Researcher: The target is small ribosomal subunit protein bS6: MELRYYDTFYLLHPDLNDEERQAISEKLQNIVVESGGQVVKIDPWPLKKLAYKVQKQSHGYYVTMEYGAPSDALEEITRNLRLDENVMKFLTTKLSDAFDPALIAESREASSPEETAGEAAAPAESGEGE

The starting minibinder is: REEIFEIFIEIFEELYDEEEDEEVREMLKEVKDLIKELLRLAERGDIPDREAVIEELKELIRELLRKVRDKEAKIALIDFLMFLMDAEDDHD

In silico complex, binder last:
Amino acid sequence: MELRYYDTFYLLHPDLNDEERQAISEKLQNIVVESGGQVVKIDPWPLKKLAYKVQKQSHGYYVTMEYGAPSDALEEITRNLRLDENVMKFLTTKLSDAFDPALIAESREASSPEETAGEAAAPAESGEGE
Amino acid sequence: REEIFEIFIEIFEELYDEEEDEEVREMLKEVKDLIKELLRLAERGDIPDREAVIEELKELIRELLRKVRDKEAKIALIDFLMFLMDAEDDHD
């Protein structure tokens, strides 16, 4: 199966606690891994004031996930994000048609080890959109 | 919606001032210029031209997201892209 390089961004409801947010992120990571893909990093942000209201909320939790996966996994990830009422917005961008683990290894050497905080993601078609 | 576009213009001006990569700086400036064009087109009510500029903005933002590593800049770009997708009226 050919893996493609994606970046998925999602905005979580401000009322979620740490465990609830982690559960959503783990569900998505499991989809990637079970498809034969690999998660490069996942970067949860602390509660942030939004530039504009989303679903009448003025705050939310941004999360970004960079990963390599087959297109079937992307469809399942998209479905899970669309169906979860606590996901206010999401977007996935294809970073490359080919996923190269060596490229990821180089990126991780430049980053902080356990915390991937400080990195954010790119868009794709969202479930609220089109 | 116009007030939200103005908020993003200010955000992108701050990002432009702090960015050192000349290519990224030019792209941020182009984003700002396109937002201003959208505001002018909105005053005229020119729907087809607005939609064309929105599509150009979305493509430019996607390209920026591939180049930008700064966390704050990425979040701002993603926020704006998601806002643009909502501005098309998800058609629901």

Modeller: Every structure and binding outcome here is a computational prediction, not a measurement.

Researcher: Does L65I/E88L strengthen binding?

Modeller: No, predicted binding stays about the same, so the starting design stands. Neither binder position holds a steady target contact before or after. The binder shifts, and its Met82 gains target Phe90 and Leu91, while its Asp79 loses packing on target Tyr62 and its Phe83 loses a hydrogen bond.

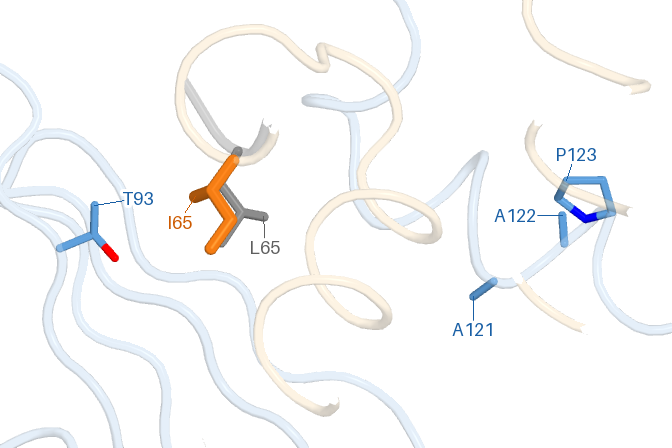
L65I near target Thr93, with the old side chain gray, the new one orange and target residues blue. Dashes in these pictures mark polar contacts in a single prediction; the discussion ignores those that don't recur across predictions.

Researcher: Is M82F/M85K a favourable change?

Modeller: It is predicted to be neutral and is not kept. Binder Met82 lies against target Phe9 and Lys89. Phenylalanine trades Phe9 for Phe90 and Leu91, and its backbone hydrogen-bonds to target Tyr52. Binder position 85 touches Leu91 either way. The substitutions could be individually neutral or could cancel out.

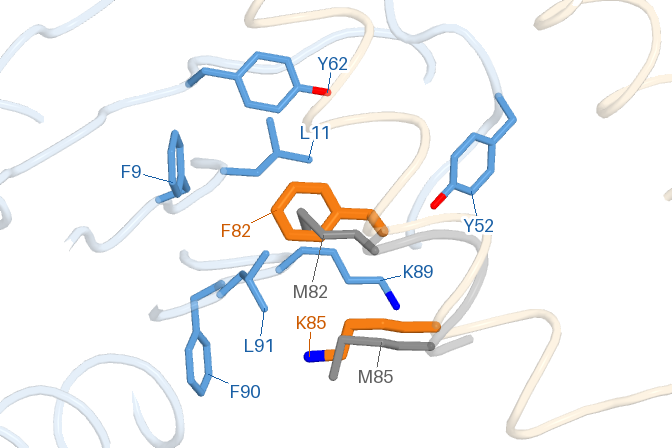
M82F/M85K with target Phe9, Tyr52, Lys89, Phe90 and Leu91.

Researcher: How does K71R/E72L look?

Modeller: Unremarkable, with modelled binding essentially unchanged, so the starting design stays. Arginine preserves lysine's salt bridge to target Asp43 and its contact with target Trp45. Leucine rests on Trp45, which glutamate only grazes, but binder Ile75 loses target Lys48.

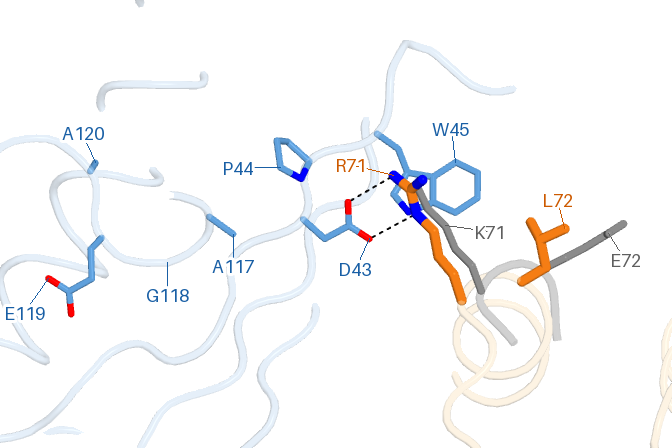
K71R/E72L with target Asp43 and Trp45.

Researcher: What is the expected outcome of K58M/K74R?

Modeller: Probably unchanged binding, and neither is retained. Binder Lys74 only brushes target Glu66, whereas arginine forms a salt bridge with target Asp7. Binder position 58 makes no lasting contact, and binder Ile75 again loses Lys48. An added charge pair need not bring a net gain.

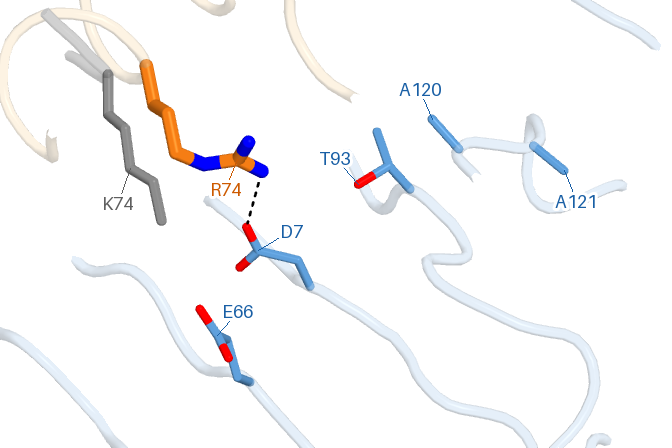
K74R with target Asp7 and Glu66.

Researcher: Does E14F/D79E strengthen binding?

Modeller: Yes, predicted binding strengthens, making this the best design so far. Binder Asp79 reaches only target Tyr62. Glutamate, one carbon longer, exchanges that hydrogen bond for one to the backbone of target Ala51, and nestles against Ala51, Tyr52 and Tyr62. Binder position 14 has no steady contact, so the extra reach is the likelier explanation, though the substitutions are not separated.

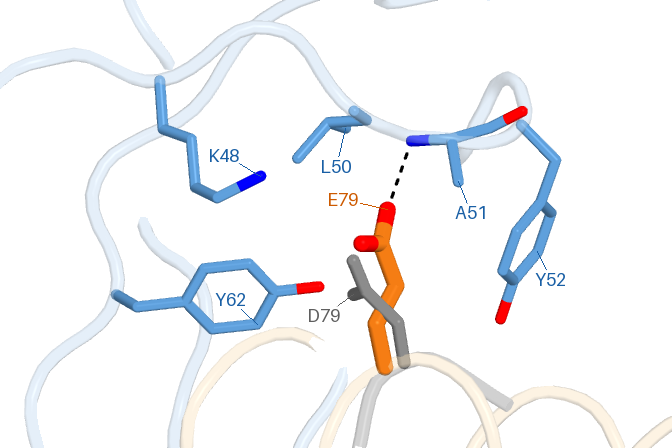
D79E with target Ala51, Tyr52 and Tyr62.

Researcher: Is adding K71I/E79Y favourable?

Modeller: No, it is predicted to be strongly unfavourable and is dropped. The binder cannot be placed reliably, so its new contacts are unknown. Isoleucine cannot keep the salt bridge to target Asp43, and tyrosine may be too bulky for glutamate's place beside target Ala51.

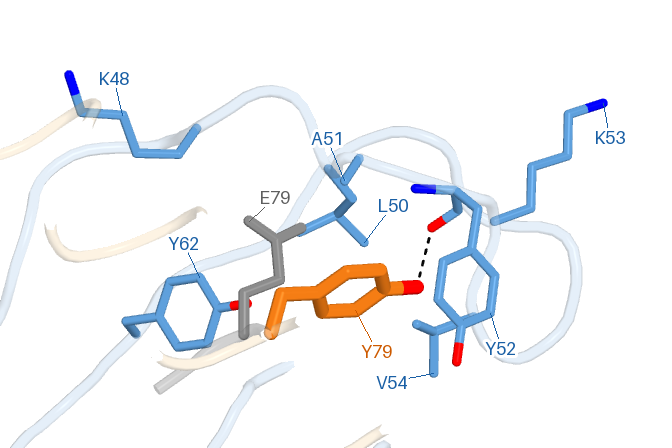
E79Y with target Ala51, Tyr52 and Tyr62.

Researcher: How does F8G/K71I/L81I look?

Modeller: Poor; computed binding deteriorates, and the set is discarded. Glycine removes the binder ring that lies against target Ala51 and Tyr52. Binder Ile71 keeps target Trp45 but loses Asp43, and binder Ile81 only skims target Leu91, where leucine sits snugly. Any of these losses could contribute.

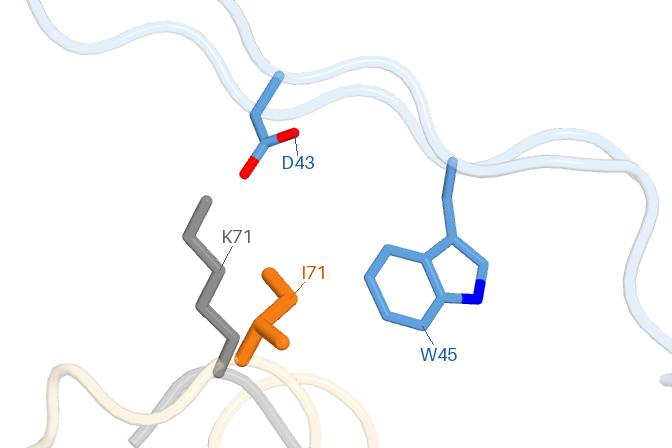
K71I with target Asp43 and Trp45, the old binder overlaid on the new pose.

Researcher: What is the expected outcome of K71R/I78V?

Modeller: Probably improved binding, and this becomes the best design so far. Binder Arg71 still pairs with target Asp43 and leans on Trp45, while the smaller Val78 still meets target Phe9. The partners are the same, so the contacts do not explain the gain.

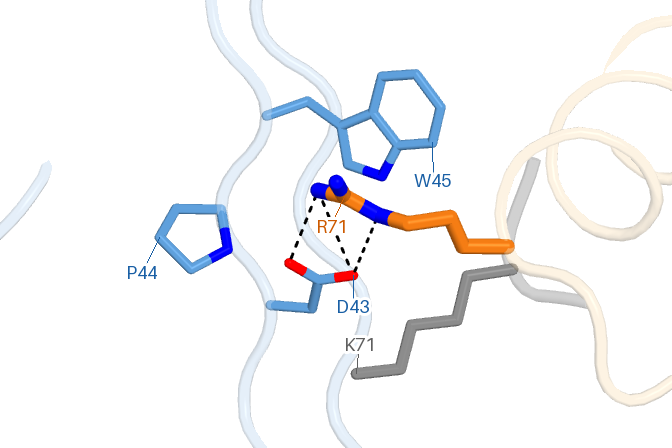
K71R with target Asp43 and Trp45, the old binder overlaid on the new pose.

Researcher: Does I7W/E79Y strengthen binding?

Modeller: No, predicted binding gets much weaker, and neither is kept. No trustworthy arrangement of the complex emerges. Binder Ile7 hardly reaches target Ala51, but Glu79 now has a salt bridge to target Lys48 as well as its hydrogen bond. Both designs containing E79Y fare very badly, which casts suspicion on tyrosine without isolating it.

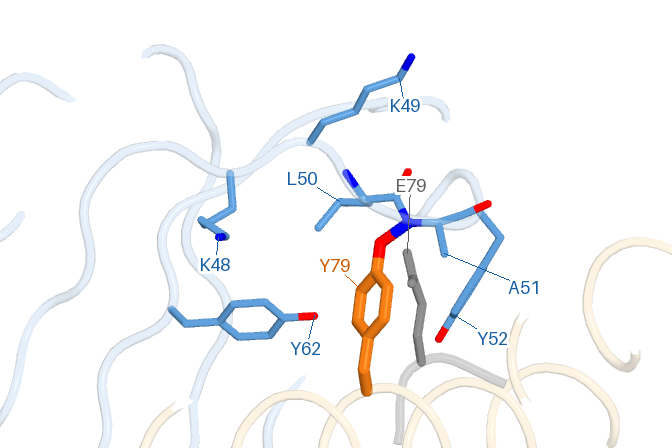
E79Y with target Lys48, Ala51, Tyr52 and Tyr62.

Researcher: Is I7T/M82F favourable?

Modeller: Yes, it is predicted to be favourable and becomes the best design so far. Binder position 7 gives up its marginal contact. Binder Phe82 keeps methionine's contacts with target Lys89, Phe90 and Leu91, and adds target Tyr52 through both packing and a hydrogen bond from its own backbone. A broad ring plausibly covers this largely nonpolar patch better. The earlier M82F design is neutral, however, so the accompanying substitutions seem to matter.

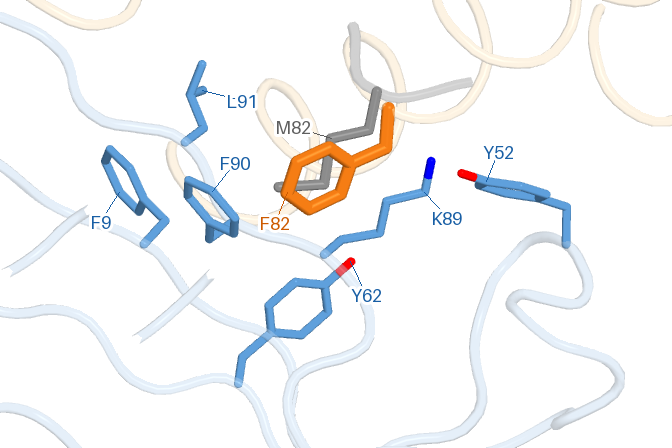
M82F with target Tyr52, Lys89, Phe90 and Leu91.

Researcher: How does E10R/L15H/E72V look?

Modeller: Promising: modelled binding improves, and all three carry into the best design so far. Binder positions 10 and 15 make no steady target contact, and position 72 touches target Trp45 before and after. Nonpolar valine may suit that ring, but the earlier design with leucine there is neutral, and the contacts leave the cause open.

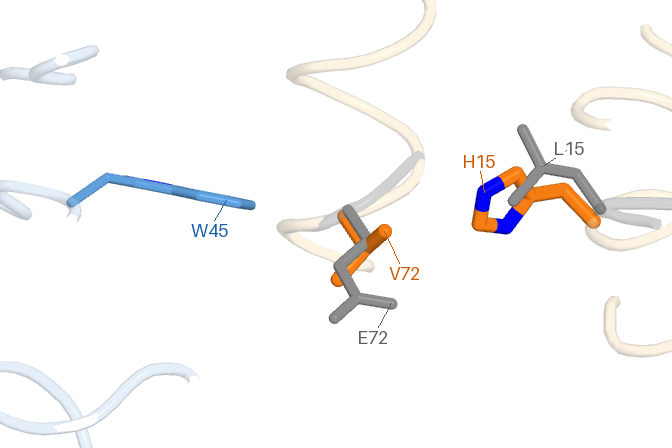
E72V and L15H, with target Trp45.

Researcher: What is the expected outcome of E6R/I35T/D92N?

Modeller: Probably unchanged binding, so these are left behind. None of these binder positions engages the target consistently in either form. Elsewhere, binder Arg66 gains a hydrogen bond to the backbone of target Lys94, while binder Asp86 loses its packing against target Tyr52.

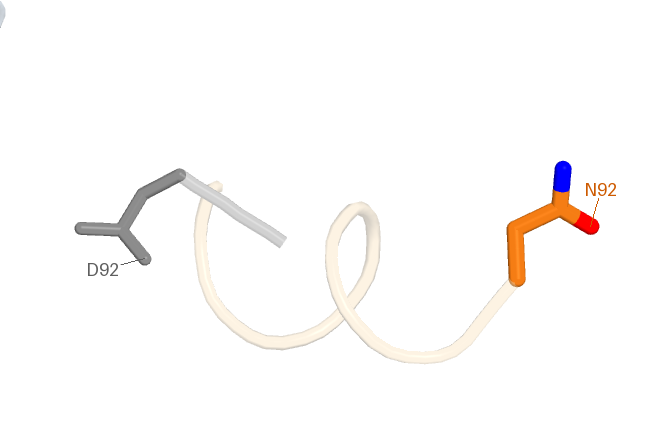
D92N, the old binder overlaid on the new pose, with no target residue near enough to draw.

Researcher: Does V78I/F83Y strengthen binding?

Modeller: No, computed binding gets weaker, so the binder keeps Val78 and Phe83. Valine touches target Phe9 and Leu91, but isoleucine only Phe9. Binder Tyr83 preserves the contacts with target Tyr52, yet the binder moves, and its Ile4 and Asp86 stop resting on that ring. Together with the gain from K71R/I78V, this suggests valine fits better, though neither design changes it alone.

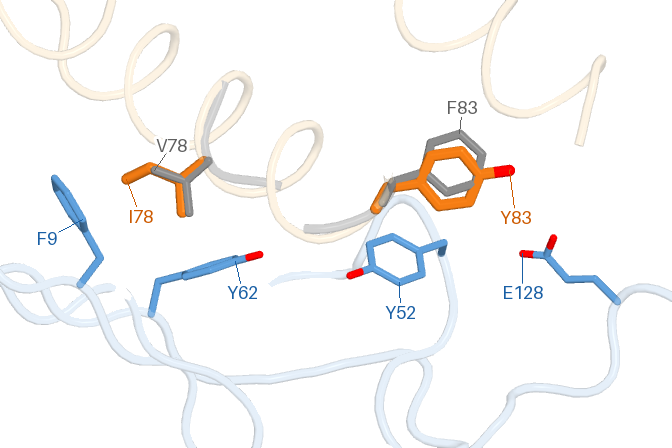
V78I/F83Y with target Phe9, Tyr52 and Tyr62, the old binder overlaid on the new pose.

Researcher: Is K74S/F82L favourable?

Modeller: No, the prediction is far weaker binding, and both are dropped. Serine loses the salt bridge that binder Lys74 now makes with target Asp7. Binder Leu82 keeps its backbone hydrogen bond but packs against target Lys89 alone, where phenylalanine also covers Tyr52, Tyr62, Phe90 and Leu91. Binder Glu79 loses Tyr62 too. The missing charge and the smaller nonpolar surface may both matter.

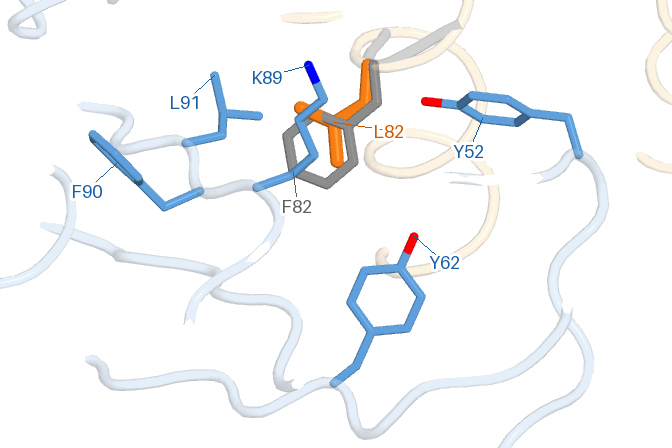
F82L with target Tyr52, Tyr62, Lys89, Phe90 and Leu91, the old binder overlaid on the new pose.

Researcher: How does R71V/E79D/D86E look?

Modeller: Very poor; predicted binding falls sharply, and none is kept. Binder Val71 touches target Trp45 but cannot pair with Asp43. The shorter binder Asp79 retreats to target Tyr62, giving up Lys48, Leu50, Ala51 and Tyr52. Binder Glu86 retains the salt bridge to target Lys89 but loses aspartate's hydrogen bond and packing with Tyr52. Preserving charge does not necessarily preserve geometry.

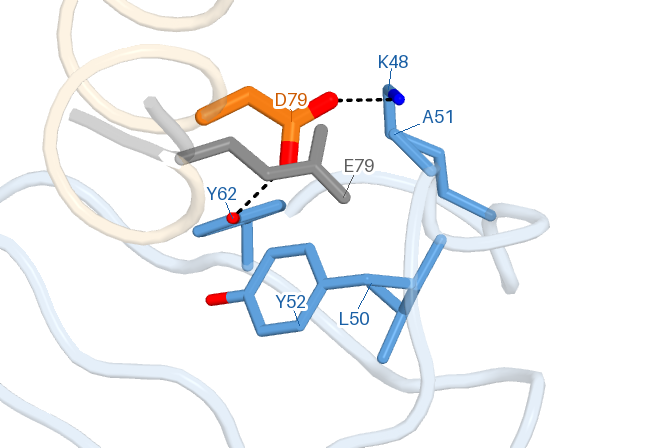
E79D with target Lys48, Leu50, Ala51, Tyr52 and Tyr62.

Researcher: What is the expected outcome of R71H/D86W?

Modeller: Probably greatly diminished binding, so neither is adopted. Histidine, shorter and mostly uncharged, stays on target Trp45 without the Asp43 salt bridge. Tryptophan finds no stable contact, whereas binder Asp86 engages target Tyr52 and Lys89. Binder Phe82 also loses Tyr52, though binder Phe8 and Glu79 gain contacts with it. The two lost salt bridges plausibly contribute.

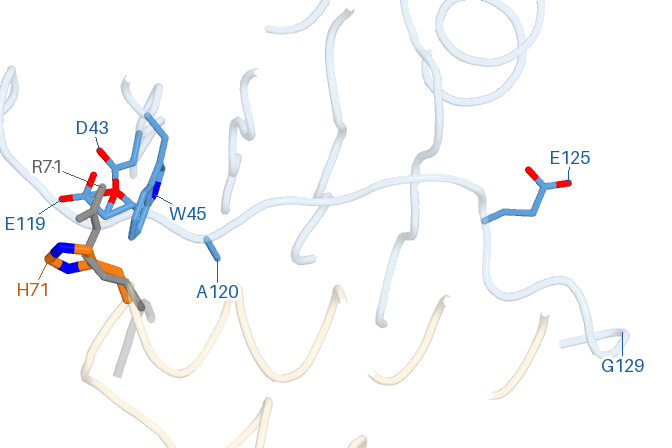
R71H with target Asp43 and Trp45.

Researcher: Which design is best overall?

Modeller: The one carrying I7T/E10R/E14F/L15H/K71R/E72V/I78V/D79E/M82F. It has a confidently modelled interface and is predicted to bind far better than the start: REEIFETFIRIFEFHYDEEEDEEVREMLKEVKDLIKELLRLAERGDIPDREAVIEELKELIRELLRKVRDRVAKIALVEFLFFLMDAEDDHD

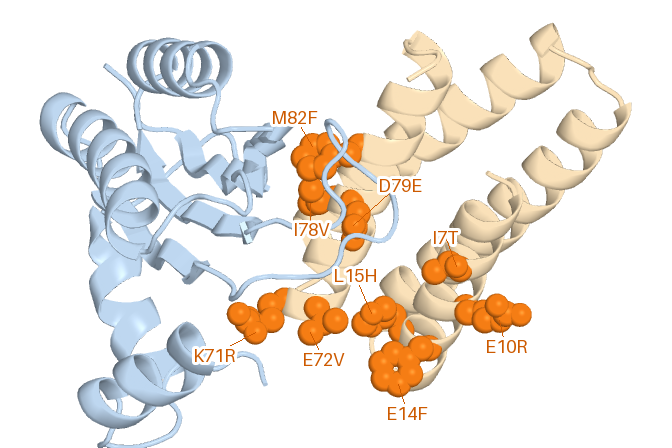
The whole final complex, with the target pale blue, the binder pale orange and side chains that differ from the start as orange spheres.

Researcher: What does this target want from a binder?

Modeller: The predictions favor an interface carried mainly by the binder's fourth helix, with a nonpolar centre. There, compact Val78 meets target Phe9 and Leu91, Leu81 also meets Leu91, and aromatic Phe82 spans target Tyr52, Tyr62 and Lys89 through Leu91. Binder Val72 and Ile75 cover target Trp45, while binder Ile4, Phe8 and Phe83 rest on the target loop at Ala51 and Tyr52.

Around that centre they favor charges of suitable length: binder Arg71 for target Asp43, binder Lys74 for target Asp7, binder Glu79 for target Lys48 and the Ala51 backbone, and binder Asp86 for target Lys89 and Tyr52.

Because the substitutions come in groups, each preference is an inference. On that basis, the predictions favor keeping those charges and binder Phe8, and avoiding tyrosine or aspartate at binder position 79, leucine at 82, and larger side chains at 86.